Substitutions in a minibinder for a Pantoea antirestriction protein

The starting design is a 67-residue minibinder that lays two helices against its target, an antirestriction protein from Pantoea. Every structure and binding effect described here is predicted, and none is measured.

Target sequence: MQEMNQARFAEGDARMSFLPMLFSSDFLRSEVNVYHYAERFLEGYKGGFWEFVQLPNGGGFMQPPGKEYRFQNPENWTDMIVSAEAAGIILTALVLNHRSWMHSHHDQEELCAHFCERYEQLMVYADTHTEGGAVFRALD

Starting design: NKKEELIEIMEKAIKAQKQVLKEMEELVESGELDREEADMLVDEYKKLVGGYEEFVEMLKEEVRKAQ

Predicted starting complex, target first:
Amino acid sequence: MQEMNQARFAEGDARMSFLPMLFSSDFLRSEVNVYHYAERFLEGYKGGFWEFVQLPNGGGFMQPPGKEYRFQNPENWTDMIVSAEAAGIILTALVLNHRSWMHSHHDQEELCAHFCERYEQLMVYADTHTEGGAVFRALD
Amino acid sequence: NKKEELIEIMEKAIKAQKQVLKEMEELVESGELDREEADMLVDEYKKLVGGYEEFVEMLKEEVRKAQ
Repeated sequence: MQEMNQARFAEGDARMSFLPMLFSSDFLRSEVNVYHYAERFLEGYKGGFWEFVQLPNGGGFMQPPGKEYRFQNPENWTDMIVSAEAAGIILTALVLNHRSWMHSHHDQEELCAHFCERYEQLMVYADTHTEGGAVFRALD
Repeated sequence: NKKEELIEIMEKAIKAQKQVLKEMEELVESGELDREEADMLVDEYKKLVGGYEEFVEMLKEEVRKAQ
């Protein structure tokens, strides 16, 4: 039996277990960081219902509501229109990367390793995504 | 066993976040953190913690009933 190779929205109880599986015991802070990055980087973002996207290779990402966003980060000269899915990949990757660094510097080796694994799983998905180029540019 | 592992992960996260909220209140009382800024952040975290606490209690009841 072959495993499904498509991303899937978490539904029902899977939504409540998604963030602990993505961010382990750091999931409350990580979730809030994702929302704050959305406020910072997505023009016109005003909250809403996020989808939790499960990846076939493990891990996942949080996807903001809507269809598309202007992603702006002056620090790396990024200003582009991306789908909500690509925006979610970018924001989740930024949090995974930033907080893996923080875990490393606070001697939380298991959390750091977990975040690095989730980051790598997300980058594998992004590499096959039609917007992969935009994702990688935004994370530069 | 999966439910028990999830409960453990979630309770650890909730406990850590509640300690952060308590420290923020102490910083506001000492004047080191702005009241308005802290209250907005505290409210955001309290809503999230509350939702997950309800879910954890549901999981614990399910574990009890399965035994």

On the binder's first helix, Leu6 and Met10 share target Pro20, while Ile9, Lys12 and Ala13 line the target's Ser24–Ser25 loop. On the second, Tyr45, Leu48, Tyr52 and Phe55 cover a helical surface that includes target Met16, Phe27, Leu28 and Val32. Each variant is made from, and compared with, the best design so far, called the reference.

1. Applied to the starting design, isoleucine in place of Leu6 and histidine in place of Tyr45 are predicted to be detrimental to binding. In the reference, Leu6 rests against target Ser17 and Pro20, and Tyr45 against target Arg29 and Val32. The variant cannot be placed reliably on the target, so its new contacts are unknown.

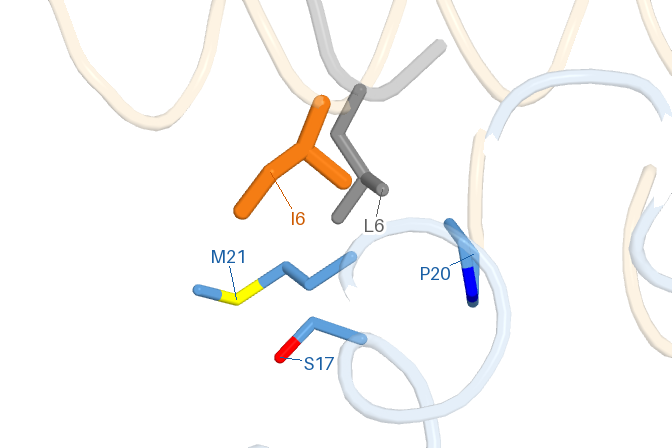
Isoleucine in place of Leu6 near target Ser17, Pro20 and Met21, with the old side chain gray, the new one orange and target residues blue. In every panel, a dashed line is a polar contact in that particular model; the text follows the consensus of the predictions, so the two can differ.

2. With valine in place of Leu6 and leucine in place of Met58, the reference is expected to remain much the better binder. Valine shortens the side chain facing target Pro20, while Met58, on the second helix, only grazes target Asp13 to begin with. No dependable binding arrangement emerges to show which change matters.

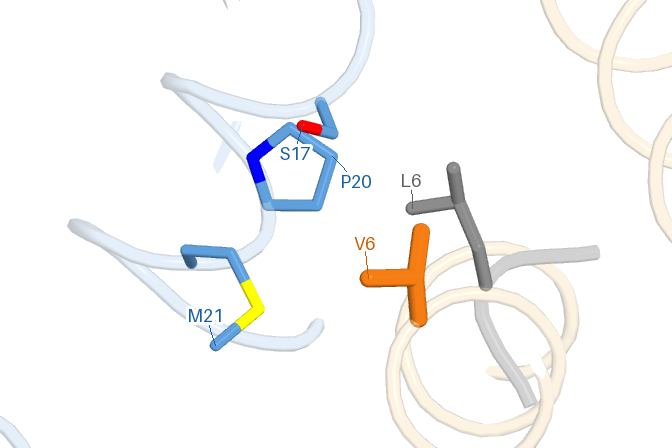
Valine in place of Leu6, beside target Ser17, Pro20 and Met21.

3. Bearing only isoleucine in place of Leu6, the binder is predicted to bind far less strongly, and its placement is again uncertain. Isoleucine has leucine's size but branches closer to the backbone, which suggests that the fit against target Ser17 and Pro20 depends on shape as well as hydrophobicity.

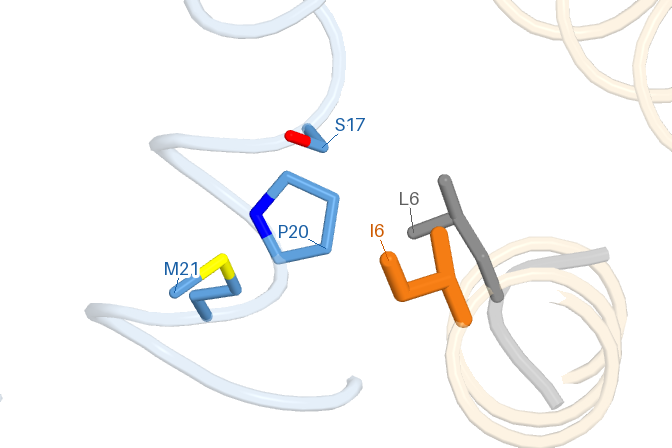
Isoleucine in place of Leu6, with target Ser17, Pro20 and Met21.

4. With arginine in place of Gln17, the modelled interaction is disfavoured. On the first helix, Gln17 lies against target Leu28 and hydrogen-bonds to target Arg29. Arginine would bring like charges together, a plausible cost, although there is no trustworthy complex to confirm it.

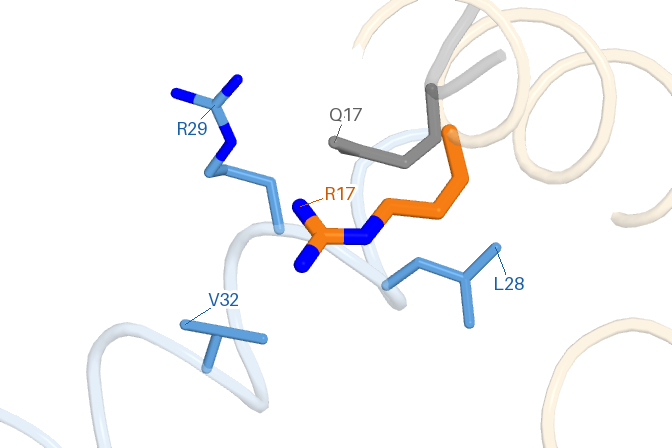
Arginine in place of Gln17, near target Leu28, Arg29 and Val32.

5. With phenylalanine in place of Ile9, isoleucine in place of Tyr45 and arginine in place of Tyr52, computed affinity declines steeply. The variant has no well-defined position. Tyr52 normally covers target Met16, Phe27 and Leu28, a nonpolar patch likely to suit a charge poorly, but the other two substitutions also alter contact residues.

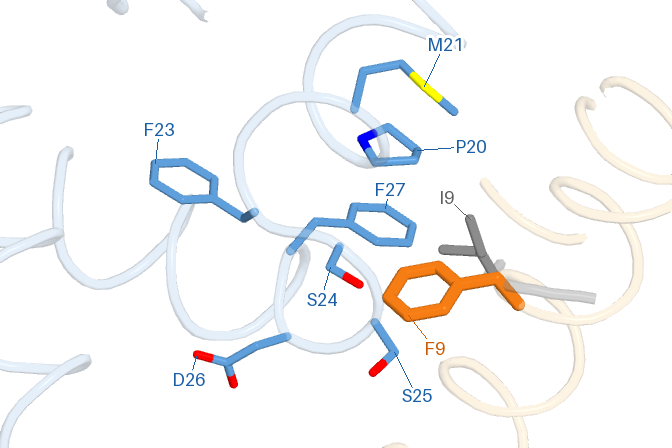
Phenylalanine in place of Ile9, overlaid on the reference pose near target Pro20, Ser24, Ser25 and Phe27.

6. Phenylalanine in place of Ile9, aspartate in place of Glu44 and asparagine in place of Glu53 are together predicted to be highly detrimental. Without a reliable complex, explanations are tentative: the ring may crowd the target's serine loop, and the shorter aspartate may miss Glu44's hydrogen bond to target His36. Glu53, on the second helix, has no lasting target contact to lose.

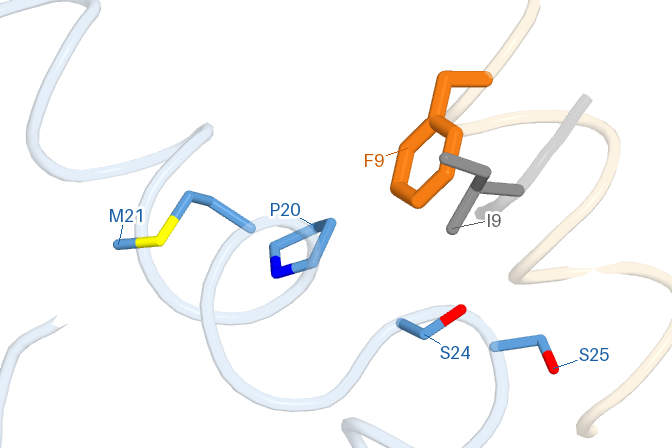
Phenylalanine in place of Ile9, beside target Pro20, Met21, Ser24 and Ser25.

7. Given leucine in place of both Ala13 and Tyr45, and asparagine in place of Leu48, the reference stays far ahead in predicted binding. Ala13 sits against target Ser25 and Phe27, where leucine may lack room. The side chains facing target Arg29, Glu31 and Val32 change too, and the variant's uncertain placement leaves the cause open.

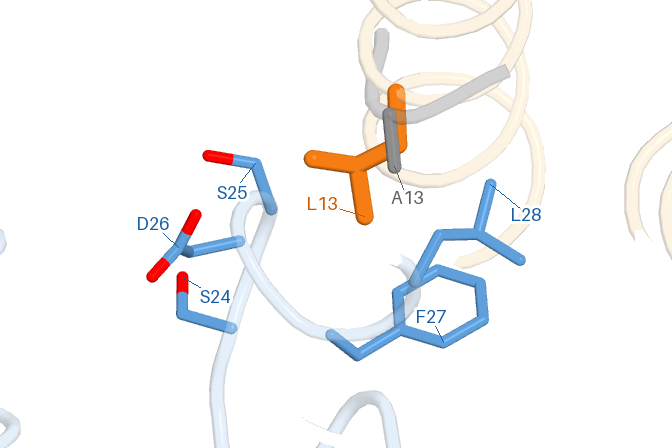
Leucine in place of Ala13, overlaid on the reference pose near target Ser25, Phe27 and Leu28.

8. Carrying tyrosine in place of Lys12 and arginine in place of Tyr52, the binder is expected to bind far more weakly. No convincing complex forms in the model. Arginine at the nonpolar patch is again a suspect, though replacing Lys12 beside target Ser25 may contribute.

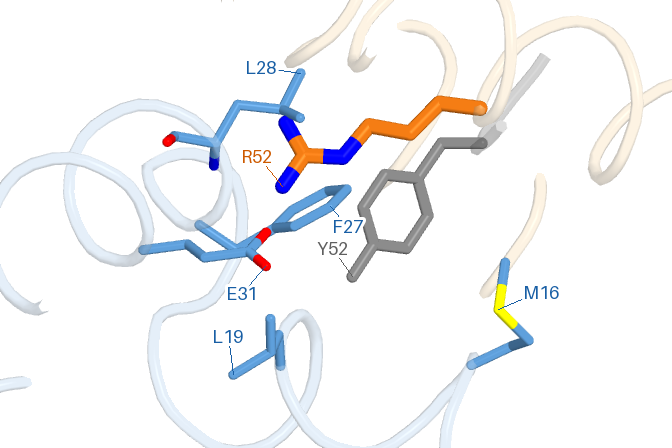
Arginine in place of Tyr52, overlaid on the reference pose near target Met16, Phe27 and Leu28.

9. With methionine in place of Leu6, phenylalanine in place of Ile9 and isoleucine in place of Leu48, the predicted interaction is strongly disfavoured. The original residues meet target Ser17 and Pro20, the serine loop and Glu31, respectively, and the new contacts cannot be assigned. All three replacements are hydrophobic, so that property alone seems insufficient.

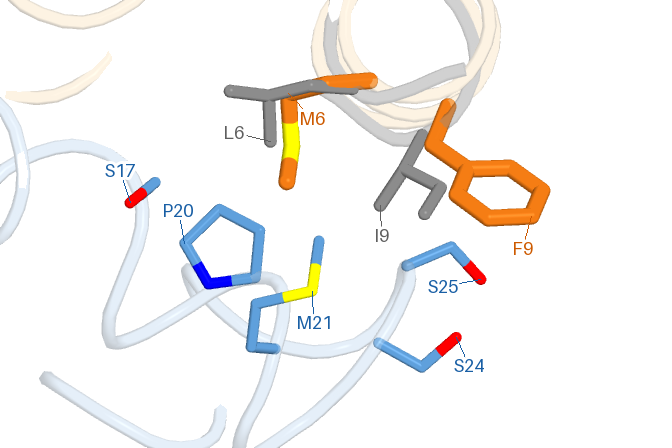
Phenylalanine in place of Ile9 and methionine in place of Leu6, overlaid on the reference pose near target Ser17, Pro20, Ser24 and Ser25.

10. With glycine in place of Ala13, computed affinity improves greatly, and this variant becomes the reference. Alanine presses against target Ser25 and Phe27, whereas glycine only brushes these and Leu28. Glycine usually costs helix stability, so the gain suggests that removing the methyl group lets the helix settle more comfortably against the target.

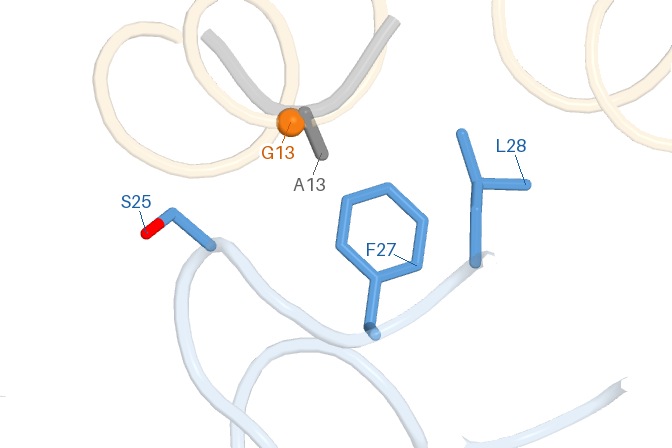
Glycine in place of Ala13, facing target Ser25, Phe27 and Leu28.

11. Applied to the Gly13 reference, glutamine in place of Val20, phenylalanine in place of Glu44 and valine in place of Tyr52 are predicted to harm binding. Gln20 turns a faint contact with target Arg29 into packing and a hydrogen bond. However, Phe44 trades the hydrogen bond to target His36 for contact with Val32, and Val52 keeps only Phe27 of tyrosine's three target partners. Binder Lys12, Leu48 and Phe55 also lose contacts, and the losses probably outweigh the gains.

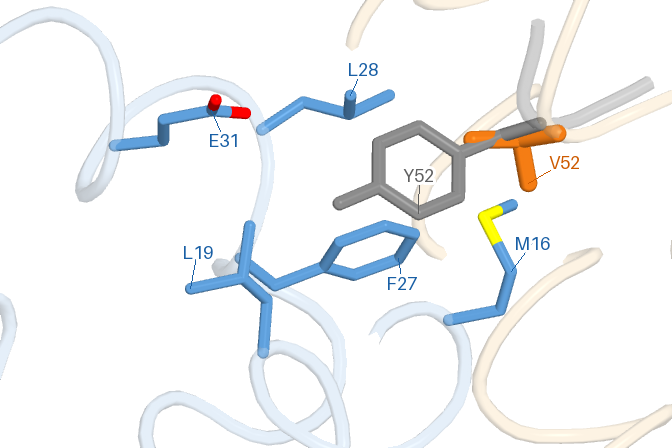
Valine in place of Tyr52, near target Met16, Phe27 and Leu28.

12. With valine in place of Ile14, the reference is expected to remain the better binder. This first-helix isoleucine lightly touches target Phe27 and Leu28, while valine reaches only Leu28. Binder Ile9 gains contact with target Pro20, so the contacts do not clearly explain the decline.

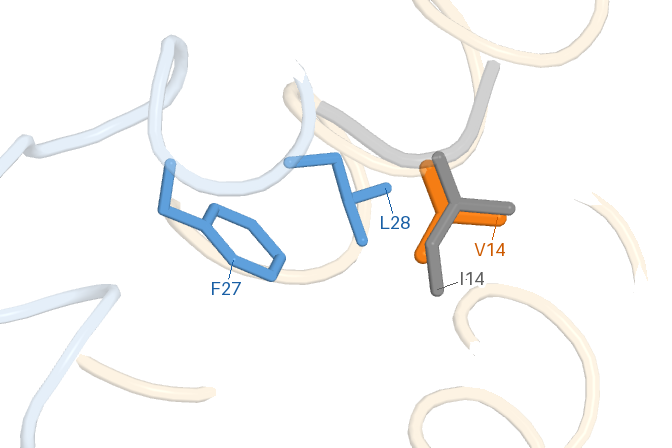
Valine in place of Ile14, beside target Phe27 and Leu28.

13. Bearing leucine in place of Met10, phenylalanine in place of Tyr52 and isoleucine in place of Phe55, the binder is predicted to bind much less strongly. Leu10 keeps target Pro20 and Phe27, Phe52 exchanges target Met16 for Leu19, and Ile55 loses target Asp13. Elsewhere, binder Ile9 leaves target Ser25, while binder Glu44 and Met58 gain packing. These modest shifts do not readily account for so large a drop.

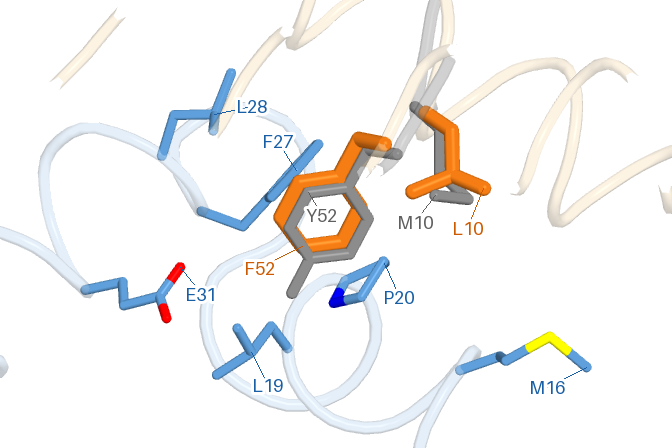
Phenylalanine in place of Tyr52 and leucine in place of Met10, near target Met16, Leu19, Pro20 and Phe27.

14. With serine in place of Ala16 and glutamate in place of Val20, the modelled interaction is favoured, and both first-helix substitutions join the reference. Glu20 forms a salt bridge with target Arg29, which valine only skims. Ser16 also brushes that arginine, where alanine has no steady contact. Charge pairing is the likelier explanation, but neither change is tested alone.

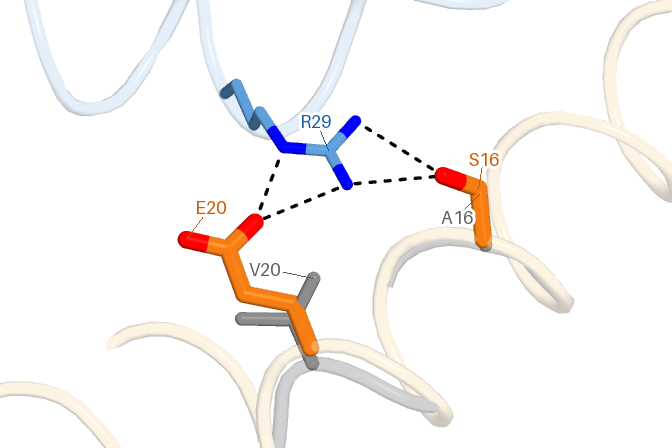
Glutamate in place of Val20 and serine in place of Ala16, beside target Arg29.

15. With phenylalanine in place of Tyr45, proline in place of Lys47 and tyrosine in place of Phe55, computed affinity improves, and all three are carried forward. Phe45 adds target Leu28 to Arg29 and Val32, perhaps because a less polar ring suits that surface. Tyr55 keeps target Met16 but loses Asp13. Binder Glu44 gains packing against target His36, and binder Val49 loses target Leu28. Position 47 has no steady target contact either way, and proline usually strains a helix, so it may simply be tolerated.

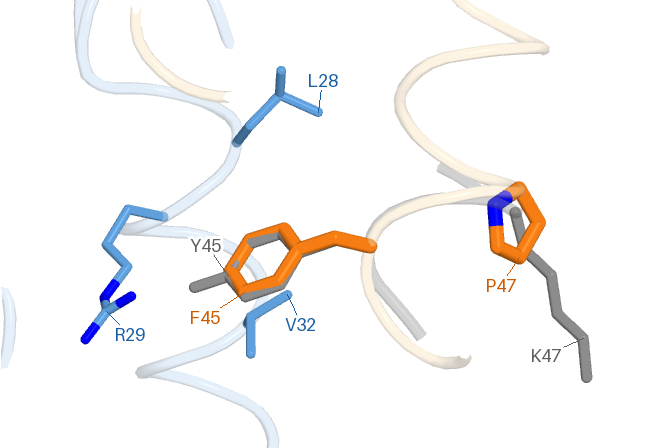
Phenylalanine in place of Tyr45 and proline in place of Lys47, with target Leu28, Arg29 and Val32.

16. Applied to this reference, histidine in place of Leu6 and arginine in place of Tyr52 are predicted to be severely detrimental. The variant cannot be positioned with confidence. Both changes add polarity, probably ill suited to target Pro20 and the Met16, Phe27 and Leu28 patch.

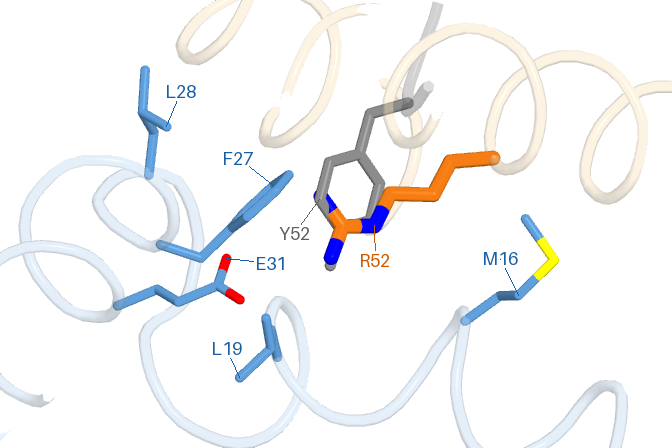
Arginine in place of Tyr52, near target Met16, Phe27 and Leu28.

17. With isoleucine in place of Leu21, the reference is about matched in predicted binding, and it is retained. Neither side chain at this first-helix position steadily contacts the target. A hydrogen bond appears between binder Ser16 and target Arg29, without evident benefit.

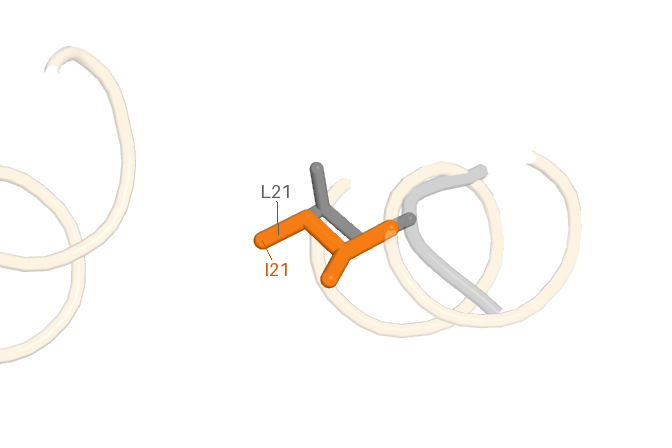
Isoleucine in place of Leu21, with no target residue close enough to be drawn.

The best design is variant 15, which carries Gly13, Ser16, Glu20, Phe45, Pro47 and Tyr55. It is predicted to bind far better than the starting design, with a confidently modelled interface.

Final design: NKKEELIEIMEKGIKSQKQELKEMEELVESGELDREEADMLVDEFKPLVGGYEEYVEMLKEEVRKAQ

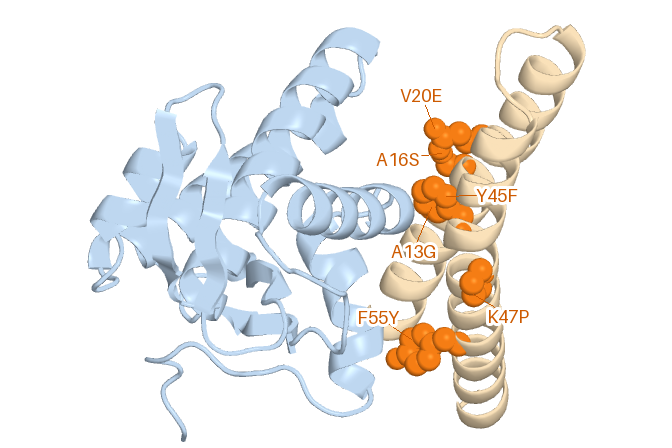
The final complex, with the target pale blue, the binder pale orange and side chains that differ from the start as orange spheres.

For this target, the predictions favour a close-fitting, largely nonpolar core: binder Leu6 and Met10 around target Pro20, Tyr52 over target Met16, Phe27 and Leu28, and aromatic rings at binder positions 45 and 55. Beside the target's serine loop they favour glycine at binder position 13, the clearest single gain, with Ile9 and Lys12 retained. Around this core, the preferred design keeps Gln17 and Leu48, and offers Glu20 to target Arg29 and Glu44 to target His36.

Single substitutions argue against isoleucine at binder position 6, valine at 14 and arginine at 17. The predictions also discourage phenylalanine at 9, a bulky residue at 13 and arginine or valine at 52, though that evidence comes only from combined substitutions.